A surface that mixes greasy side chains with charged ones poses a chemical puzzle: a binder must cover the hydrophobic parts without stripping water from polar groups and leaving them unpartnered. Here that surface belongs to a DUF4296 domain-containing protein from Sphingobacterium, and the design is an 81-residue minibinder.

Target sequence: MTHSRLLFLTFLSIALLTACEVGKKVDRTNYDHLTIEELAKGDQLIDFSDSMLMGPIDINKLTNDDAKIAKAAVYRIYSNLELKDNQYLFRVKDAEKLHLSERVFDKYVKDIEEMNAHVRKEDEMEKLEPISSEYLNSLLK

Starting binder: NEALEKLRETLEFLRDNGQTEAAAKLEEAIRKVESGESKEIVQLFKSGEPGFQMFIRFELDEDDPDKGKLSVLNFPIPSPQ

Here is the predicted structure of the unmutated complex.
Amino acid sequence: MTHSRLLFLTFLSIALLTACEVGKKVDRTNYDHLTIEELAKGDQLIDFSDSMLMGPIDINKLTNDDAKIAKAAVYRIYSNLELKDNQYLFRVKDAEKLHLSERVFDKYVKDIEEMNAHVRKEDEMEKLEPISSEYLNSLLK
Amino acid sequence: NEALEKLRETLEFLRDNGQTEAAAKLEEAIRKVESGESKEIVQLFKSGEPGFQMFIRFELDEDDPDKGKLSVLNFPIPSPQ
Repeated sequence: MTHSRLLFLTFLSIALLTACEVGKKVDRTNYDHLTIEELAKGDQLIDFSDSMLMGPIDINKLTNDDAKIAKAAVYRIYSNLELKDNQYLFRVKDAEKLHLSERVFDKYVKDIEEMNAHVRKEDEMEKLEPISSEYLNSLLK
Repeated sequence: NEALEKLRETLEFLRDNGQTEAAAKLEEAIRKVESGESKEIVQLFKSGEPGFQMFIRFELDEDDPDKGKLSVLNFPIPSPQ
């Protein structure tokens, strides 16, 4: 395995959230029987555990079930981004249409908007990279 | 400081994956925070081919130096396989 593949698979981006969690509890009973691809492309509601919301996640330290959830969420979010004018824009800015809990969706919106703001502040000297279909497909394995 | 511990784990991840230049930049940024020269890190880390793109935002809590907030977004560019 190359160093790039280990870097690629080890750190899925999950930011630390400080927001109060006031949403309804999400039932996870149907995740056990789904593959990553079935979950990522399906319409089951995805939510994170509190620990998954609290900071960056090392996939190698998650249970297999939590890693599946994290990969599926990233797939839904990143496949919903497009790069335009050196900004990541959401094609659909609606948690319900992505079947993500509000707290998971809001976490990614905040983090991506902060990255976009940083890049704008730097006067586009730092170019954002397009998200490759190869990366997206790798999340499904 | 739990956020700093996670940031140091990110540093080790970069080192373990051969991203020595990005790791050196992050290590220096961590040193500045630990010394009190800075209270935050906001940086996009990029490398060449095969590339990666990692955005890091870290902030110390204004009232409690043992607390912080850390965000990491990772957009790796996978190598062909």

All structures and binding effects here are computed, not measured. Each round mutates the best design so far, so mutations always name binder residues.

## Round 1: K6->F

Problem: After K6->F in helix 1, how well does the binder bind?

Solution: Probably about as well as before. Lysine and phenylalanine both rest against target P56, and the ring seems to offer little over lysine's hydrocarbon stem. The starting design stays.

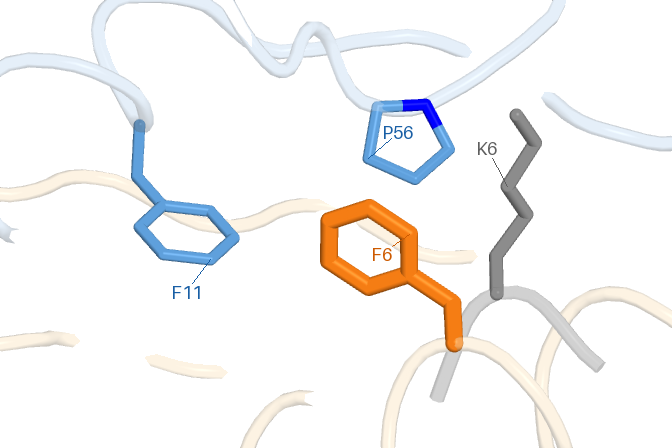
K6->F near target F11 and P56, with the old side chain gray, the new one orange and target residues blue. These views use one predicted model apiece and draw its polar contacts as dashes; only those that persist from model to model count as bonds in the text.

## Round 2: N17->I

Problem: Would you keep N17->I, also in helix 1, or drop it?

Solution: Either way; predicted binding hardly shifts. Asparagine touches target L6 and L7 and hydrogen-bonds to the L7 backbone. Isoleucine has no lasting contact, suggesting those interactions contribute little. N17 stays.

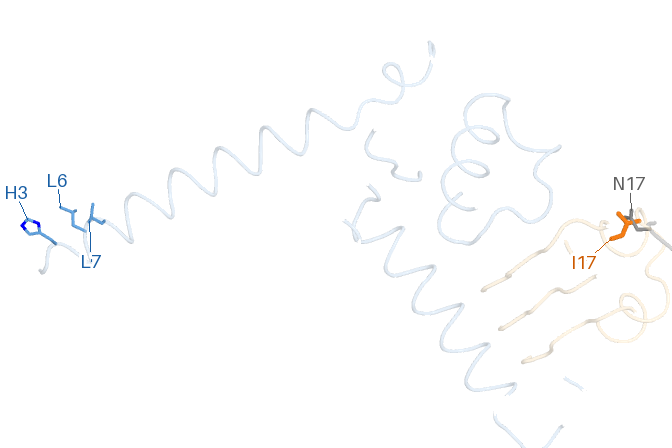
N17->I beside target H3, L6 and L7.

## Round 3: K6->R and S71->F

Problem: Before K6->R and S71->F go on the order sheet, do they hurt binding?

Solution: Yes, predicted binding suffers. Position 6 moves from target P56 to L17. In strand 3, phenylalanine leans on target K110 but cannot replace serine's hydrogen bond to target D111. Either mutation could be responsible.

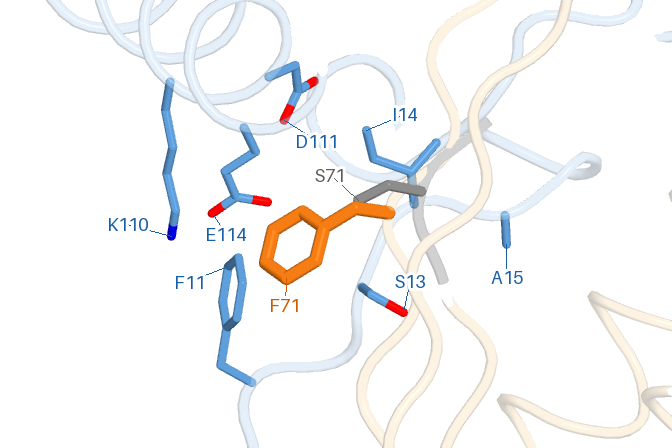
S71->F with target residues including K110, D111 and E114.

## Round 4: Q53->A

Problem: Could Q53->A in strand 2 cost the binder some grip?

Solution: Yes, the modelled grip loosens. Glutamine lies against target L128 and E129, hydrogen-bonding to Y88 and the E129 backbone. Alanine, short and nonpolar, loses all of this, which probably explains the decline.

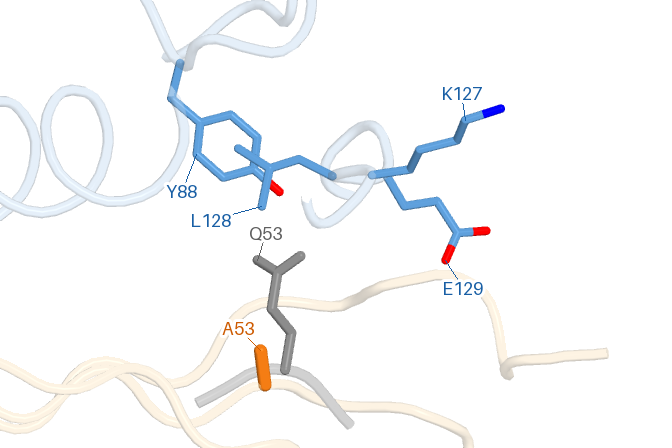
Q53->A beside target Y88, K127, L128 and E129.

## Round 5: L70->R

Problem: How well does the binder bind after L70->R in strand 3?

Solution: Probably less well. Leucine sits against target P56, whereas arginine touches target G55 and hydrogen-bonds to the M54 backbone. That bond apparently fails to repay the lost hydrophobic fit.

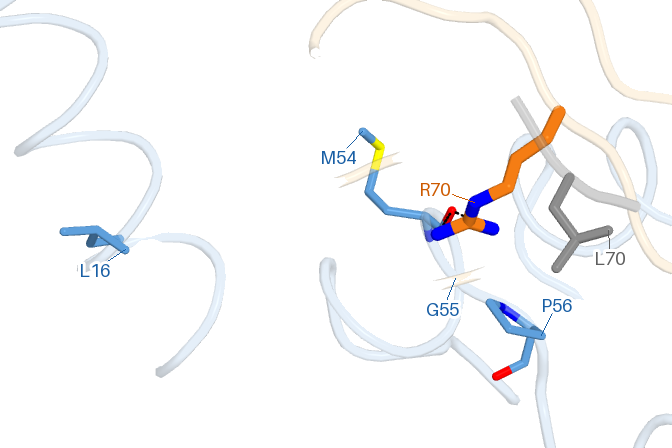
L70->R near target M54, G55 and P56.

## Round 6: S71->K

Problem: Is S71->K one to keep or drop?

Solution: Drop it; computed binding weakens. Serine's hydrogen bond to target D111 disappears, and the lysine lands near target K110, where the two positive charges likely repel.

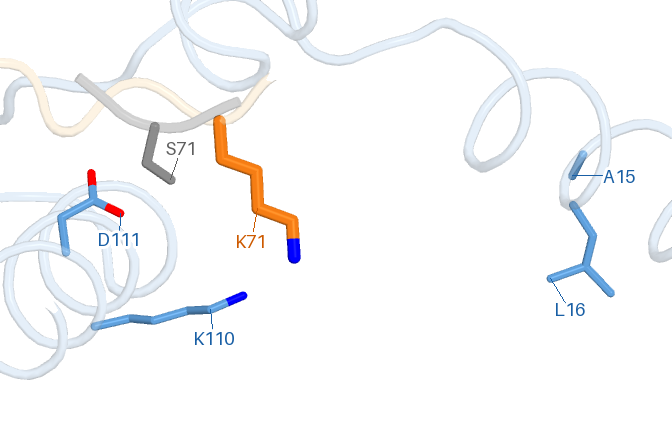
S71->K near target K110 and D111.

## Round 7: P78->E

Problem: Before ordering P78->E, in the loop after strand 3, should we expect it to hurt?

Solution: No, it is predicted to help. Proline rests on target Y135, while glutamate meets target S132 and hydrogen-bonds to the S133 backbone. Backbone amides at the start of a helix suit a carboxylate, which may outweigh the nearby negative charge of target E134 and the loss of binder Q53's bond to target Y88. This becomes the best design so far.

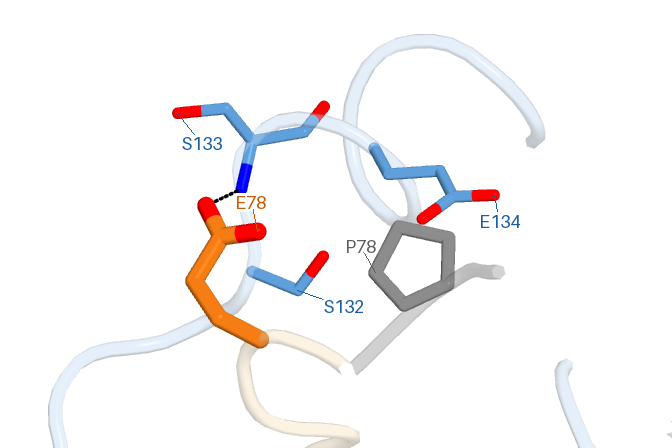
P78->E by target S132, S133 and E134, with the old binder laid onto the new pose.

## Round 8: F13->W and V42->E

Problem: After F13->W in helix 1 and V42->E in strand 1, how good is binding?

Solution: Probably much the same. Neither ring at position 13 holds a steady contact here. Glutamate keeps valine's contact with target H118, adding a hydrogen bond to it and a salt bridge to target K121. Competition from water may cancel the benefit. Neither mutation is kept.

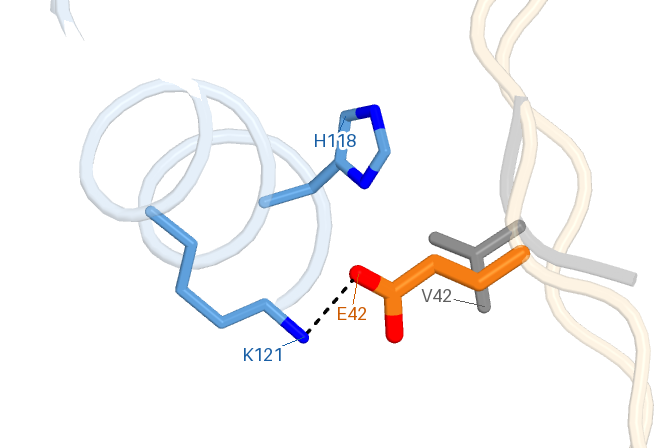
V42->E beside target H118 and K121.

## Round 9: A3->L and S71->Q

Problem: Would you keep A3->L, in helix 1, together with S71->Q?

Solution: It makes little predicted difference. Leucine gains a contact with target L16, and glutamine preserves the hydrogen bond to target D111 while adding one to E114. Binder F55 and R57 stop pressing against E114, possibly offsetting the gains. The pair is left behind.

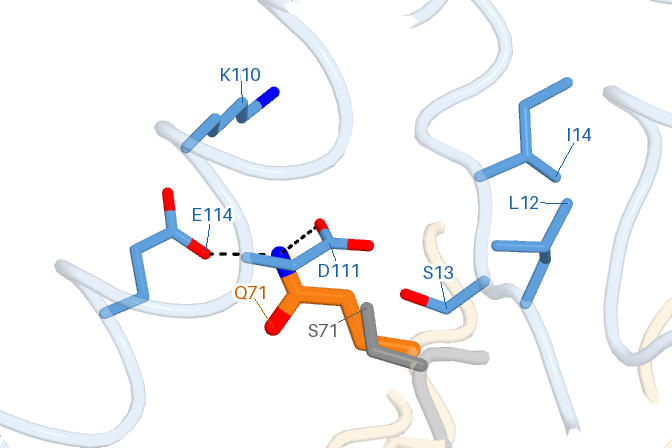
S71->Q near target K110, D111 and E114.

## Round 10: M54->E

Problem: Could the binder's M54->E, in strand 2, loosen its grip?

Solution: Yes, the predicted grip weakens. Neither side chain steadily touches the target, so although the pose shifts, the contacts do not explain the loss.

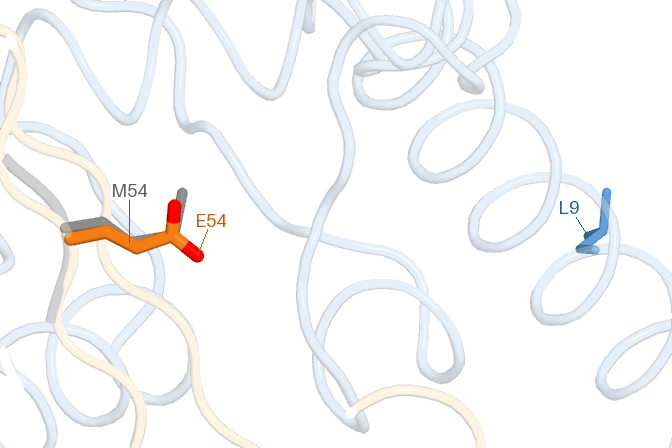
Binder M54->E with target L9.

## Round 11: L44->F and F75->I

Problem: How does binding fare with L44->F in strand 1 and F75->I in strand 3?

Solution: Probably better than before. F44 retains leucine's contacts with target E126 and L128 and also reaches the hydrophobic M115 and V119. I75 touches the same target residues as the old ring: Y78, Y88, M115 and I131. Binder Q53 regains its bond to target Y88. Broader packing is a plausible cause, though neither mutation is tested alone. Both carry forward.

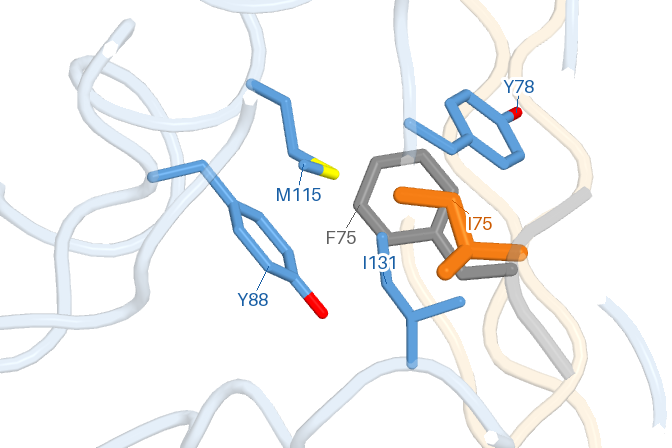
F75->I among target Y78, Y88, M115 and I131.

## Round 12: E2->R and P80->R

Problem: Keep or drop E2->R in helix 1 plus P80->R in the terminal loop?

Solution: Either way; modelled binding holds level. R2 only grazes target M54, where glutamate sat snugly, while the previously unengaged position 80 forms a salt bridge with target E129. The effects may cancel, and neither mutation is adopted.

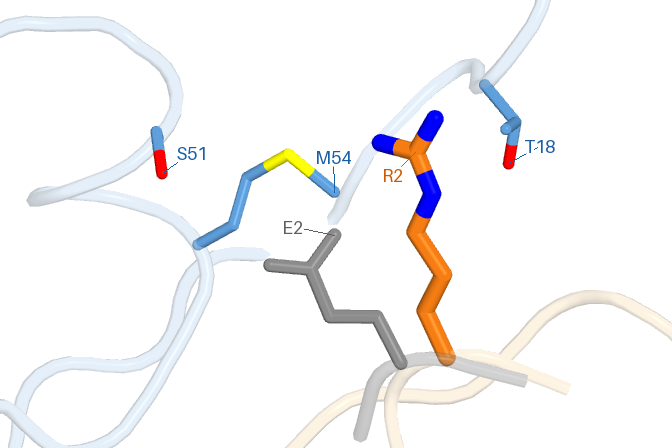
E2->R near target T18, S51 and M54.

## Round 13: Q53->P and I77->P

Problem: Before Q53->P and the loop mutation I77->P are ordered, do they harm binding?

Solution: Yes, predicted binding falls sharply. P53 touches target Y88 and M115 but loses glutamine's hydrogen bonds, and P77 gives up isoleucine's contact with target E129. Proline also lacks a backbone NH and may disturb strand 2, though the blame cannot be divided.

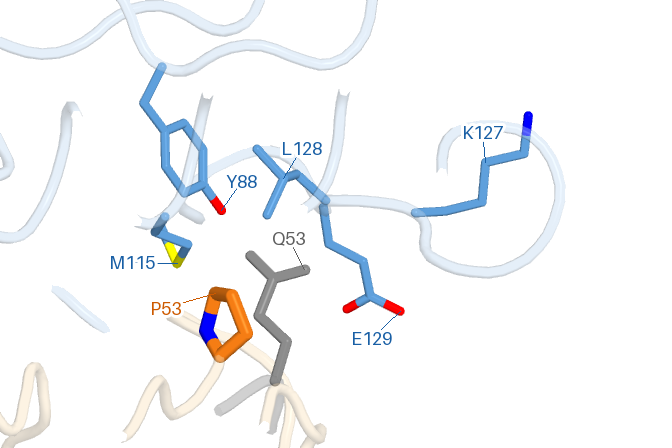
Q53->P near target Y88, M115, L128 and E129.

## Round 14: S71->T

Problem: Could S71->T cost any grip?

Solution: No, the computed grip stays about the same. Threonine rests against target D111 and redirects the hydrogen bond from that residue to target E114. Either acid seems an acceptable partner for a hydroxyl. Serine remains.

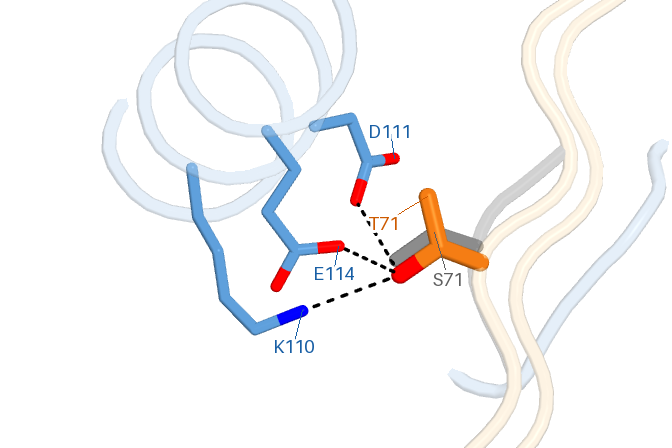
S71->T beside target K110, D111 and E114.

## Round 15: V42->E

Problem: With V42->E alone, how well does the binder bind?

Solution: Probably as well as before. Glutamate again adds bonds to target H118 and K121, while binder R57 loses its salt bridge to target E114. New polar contacts need not bring a net gain, and valine stays.

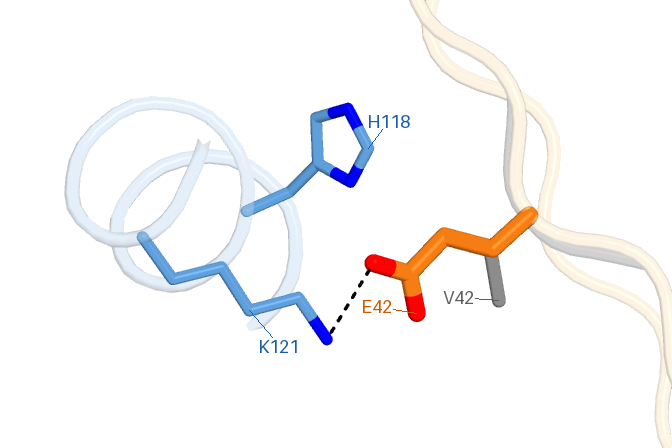
V42->E by target H118 and K121, with the old binder laid onto the new pose.

## Round 16: S71->H

Problem: Would you keep S71->H or drop it?

Solution: Either would do; expected binding barely moves. Histidine lies against target D111 and, like serine, hydrogen-bonds to it, suggesting that a ring is tolerated if it can partner the acid. Serine is retained.

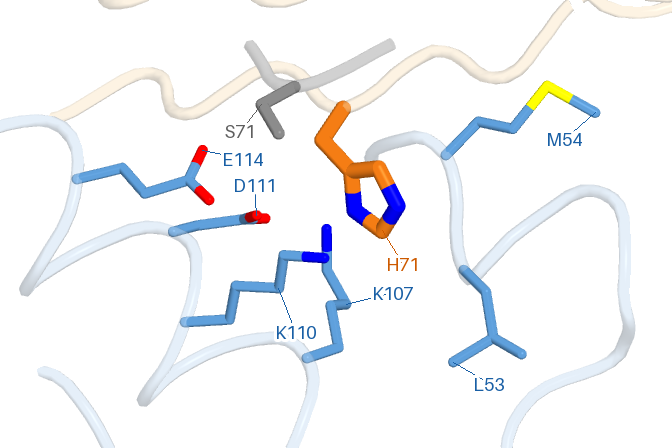
S71->H near target K107, K110, D111 and E114.

## Round 17: G48->H

Problem: Before G48->H, in the loop between strands 1 and 2, joins the order, does it hurt?

Solution: No, predicted binding improves. Glycine has no steady contact, whereas histidine lies against target E129 and hydrogen-bonds to it. Binder K46 also settles against E129, so the gain plausibly comes from surrounding that acid more fully. H48 carries forward.

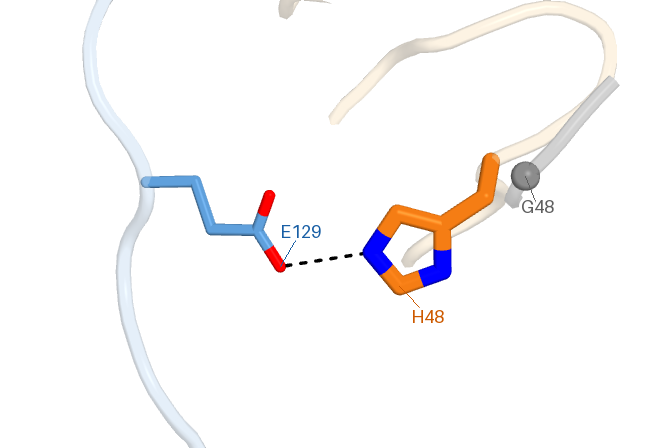
G48->H beside target E129.

## Round 18: L70->F and L73->F

Problem: Could L70->F and L73->F, both in strand 3, weaken the grip?

Solution: Yes, the modelled grip loosens greatly. Position 70 loses target M54, as do binder E2 and K6. F73 keeps leucine's contacts with target Y78, D111, I112 and M115 but loses Y108. One or both rings may be too bulky for the original fit.

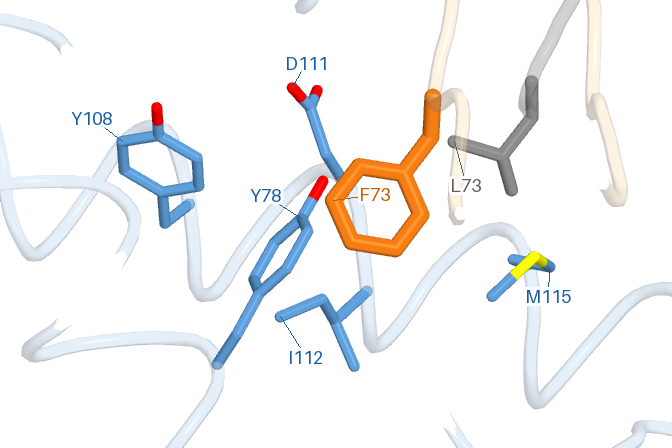
L73->F among target Y78, Y108, D111, I112 and M115.

## Round 19: E2->K and Q53->L

Problem: After E2->K and Q53->L, how well does the binder bind?

Solution: Probably far less well, and in a different pose. Lysine loses glutamate's contacts with target S51 and M54. Leucine touches target E126 and cannot make glutamine's hydrogen bonds. This fits the other losses at position 53, though E2->K may contribute.

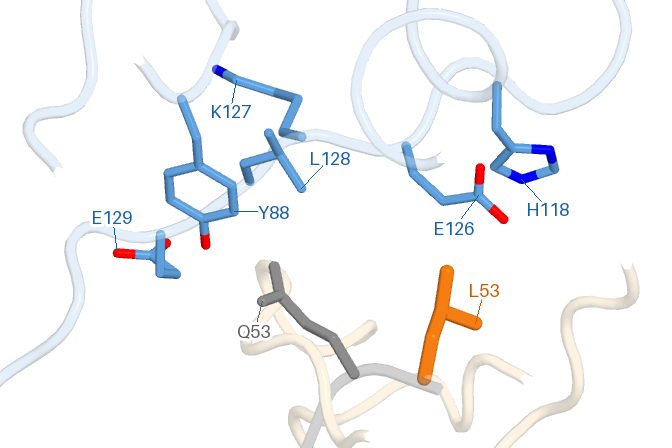
Q53->L near target Y88, E126, L128 and E129.

## What the target wants

The best design overall combines P78->E, L44->F, F75->I and G48->H. It is predicted to bind far better than the start, with a confidently modelled interface.

Final binder: NEALEKLRETLEFLRDNGQTEAAAKLEEAIRKVESGESKEIVQFFKSHEPGFQMFIRFELDEDDPDKGKLSVLNIPIESPQ

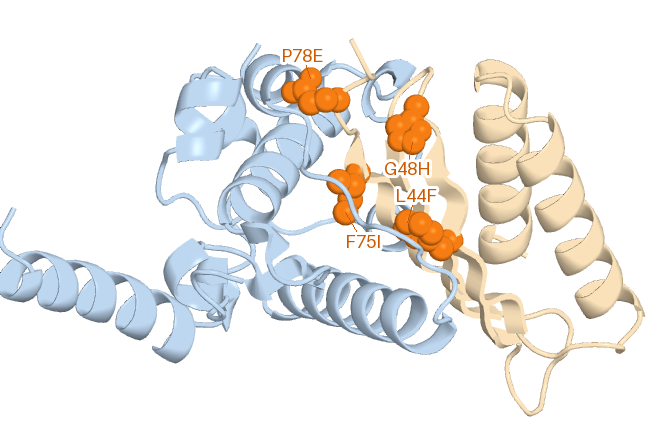
The final complex, with the target pale blue, the binder pale orange and side chains that differ from the start as orange spheres.

The predictions favor a hydrophobic center around target M115, covered by binder F44, F55, L73 and I75, with leucine kept at binder position 70. The aromatic at 44 and the branched side chain at 75 are supported as a pair.

Around that center, they favor well-placed polar groups on the binder: glutamine at 53 for target Y88 and the E129 backbone, histidine at 48 for target E129, and glutamate at 78 for the target's S133 backbone. Position 71 accepts serine, threonine, glutamine or histidine, each able to hydrogen-bond with target D111 or E114.

On the binder, the predictions argue against replacing Q53 with a nonpolar residue, and against lysine at 71, arginine at 70, glutamate at 54, or phenylalanines at 70 and 73 together. Variants with extra salt bridges from positions 42 or 80 show no predicted advantage.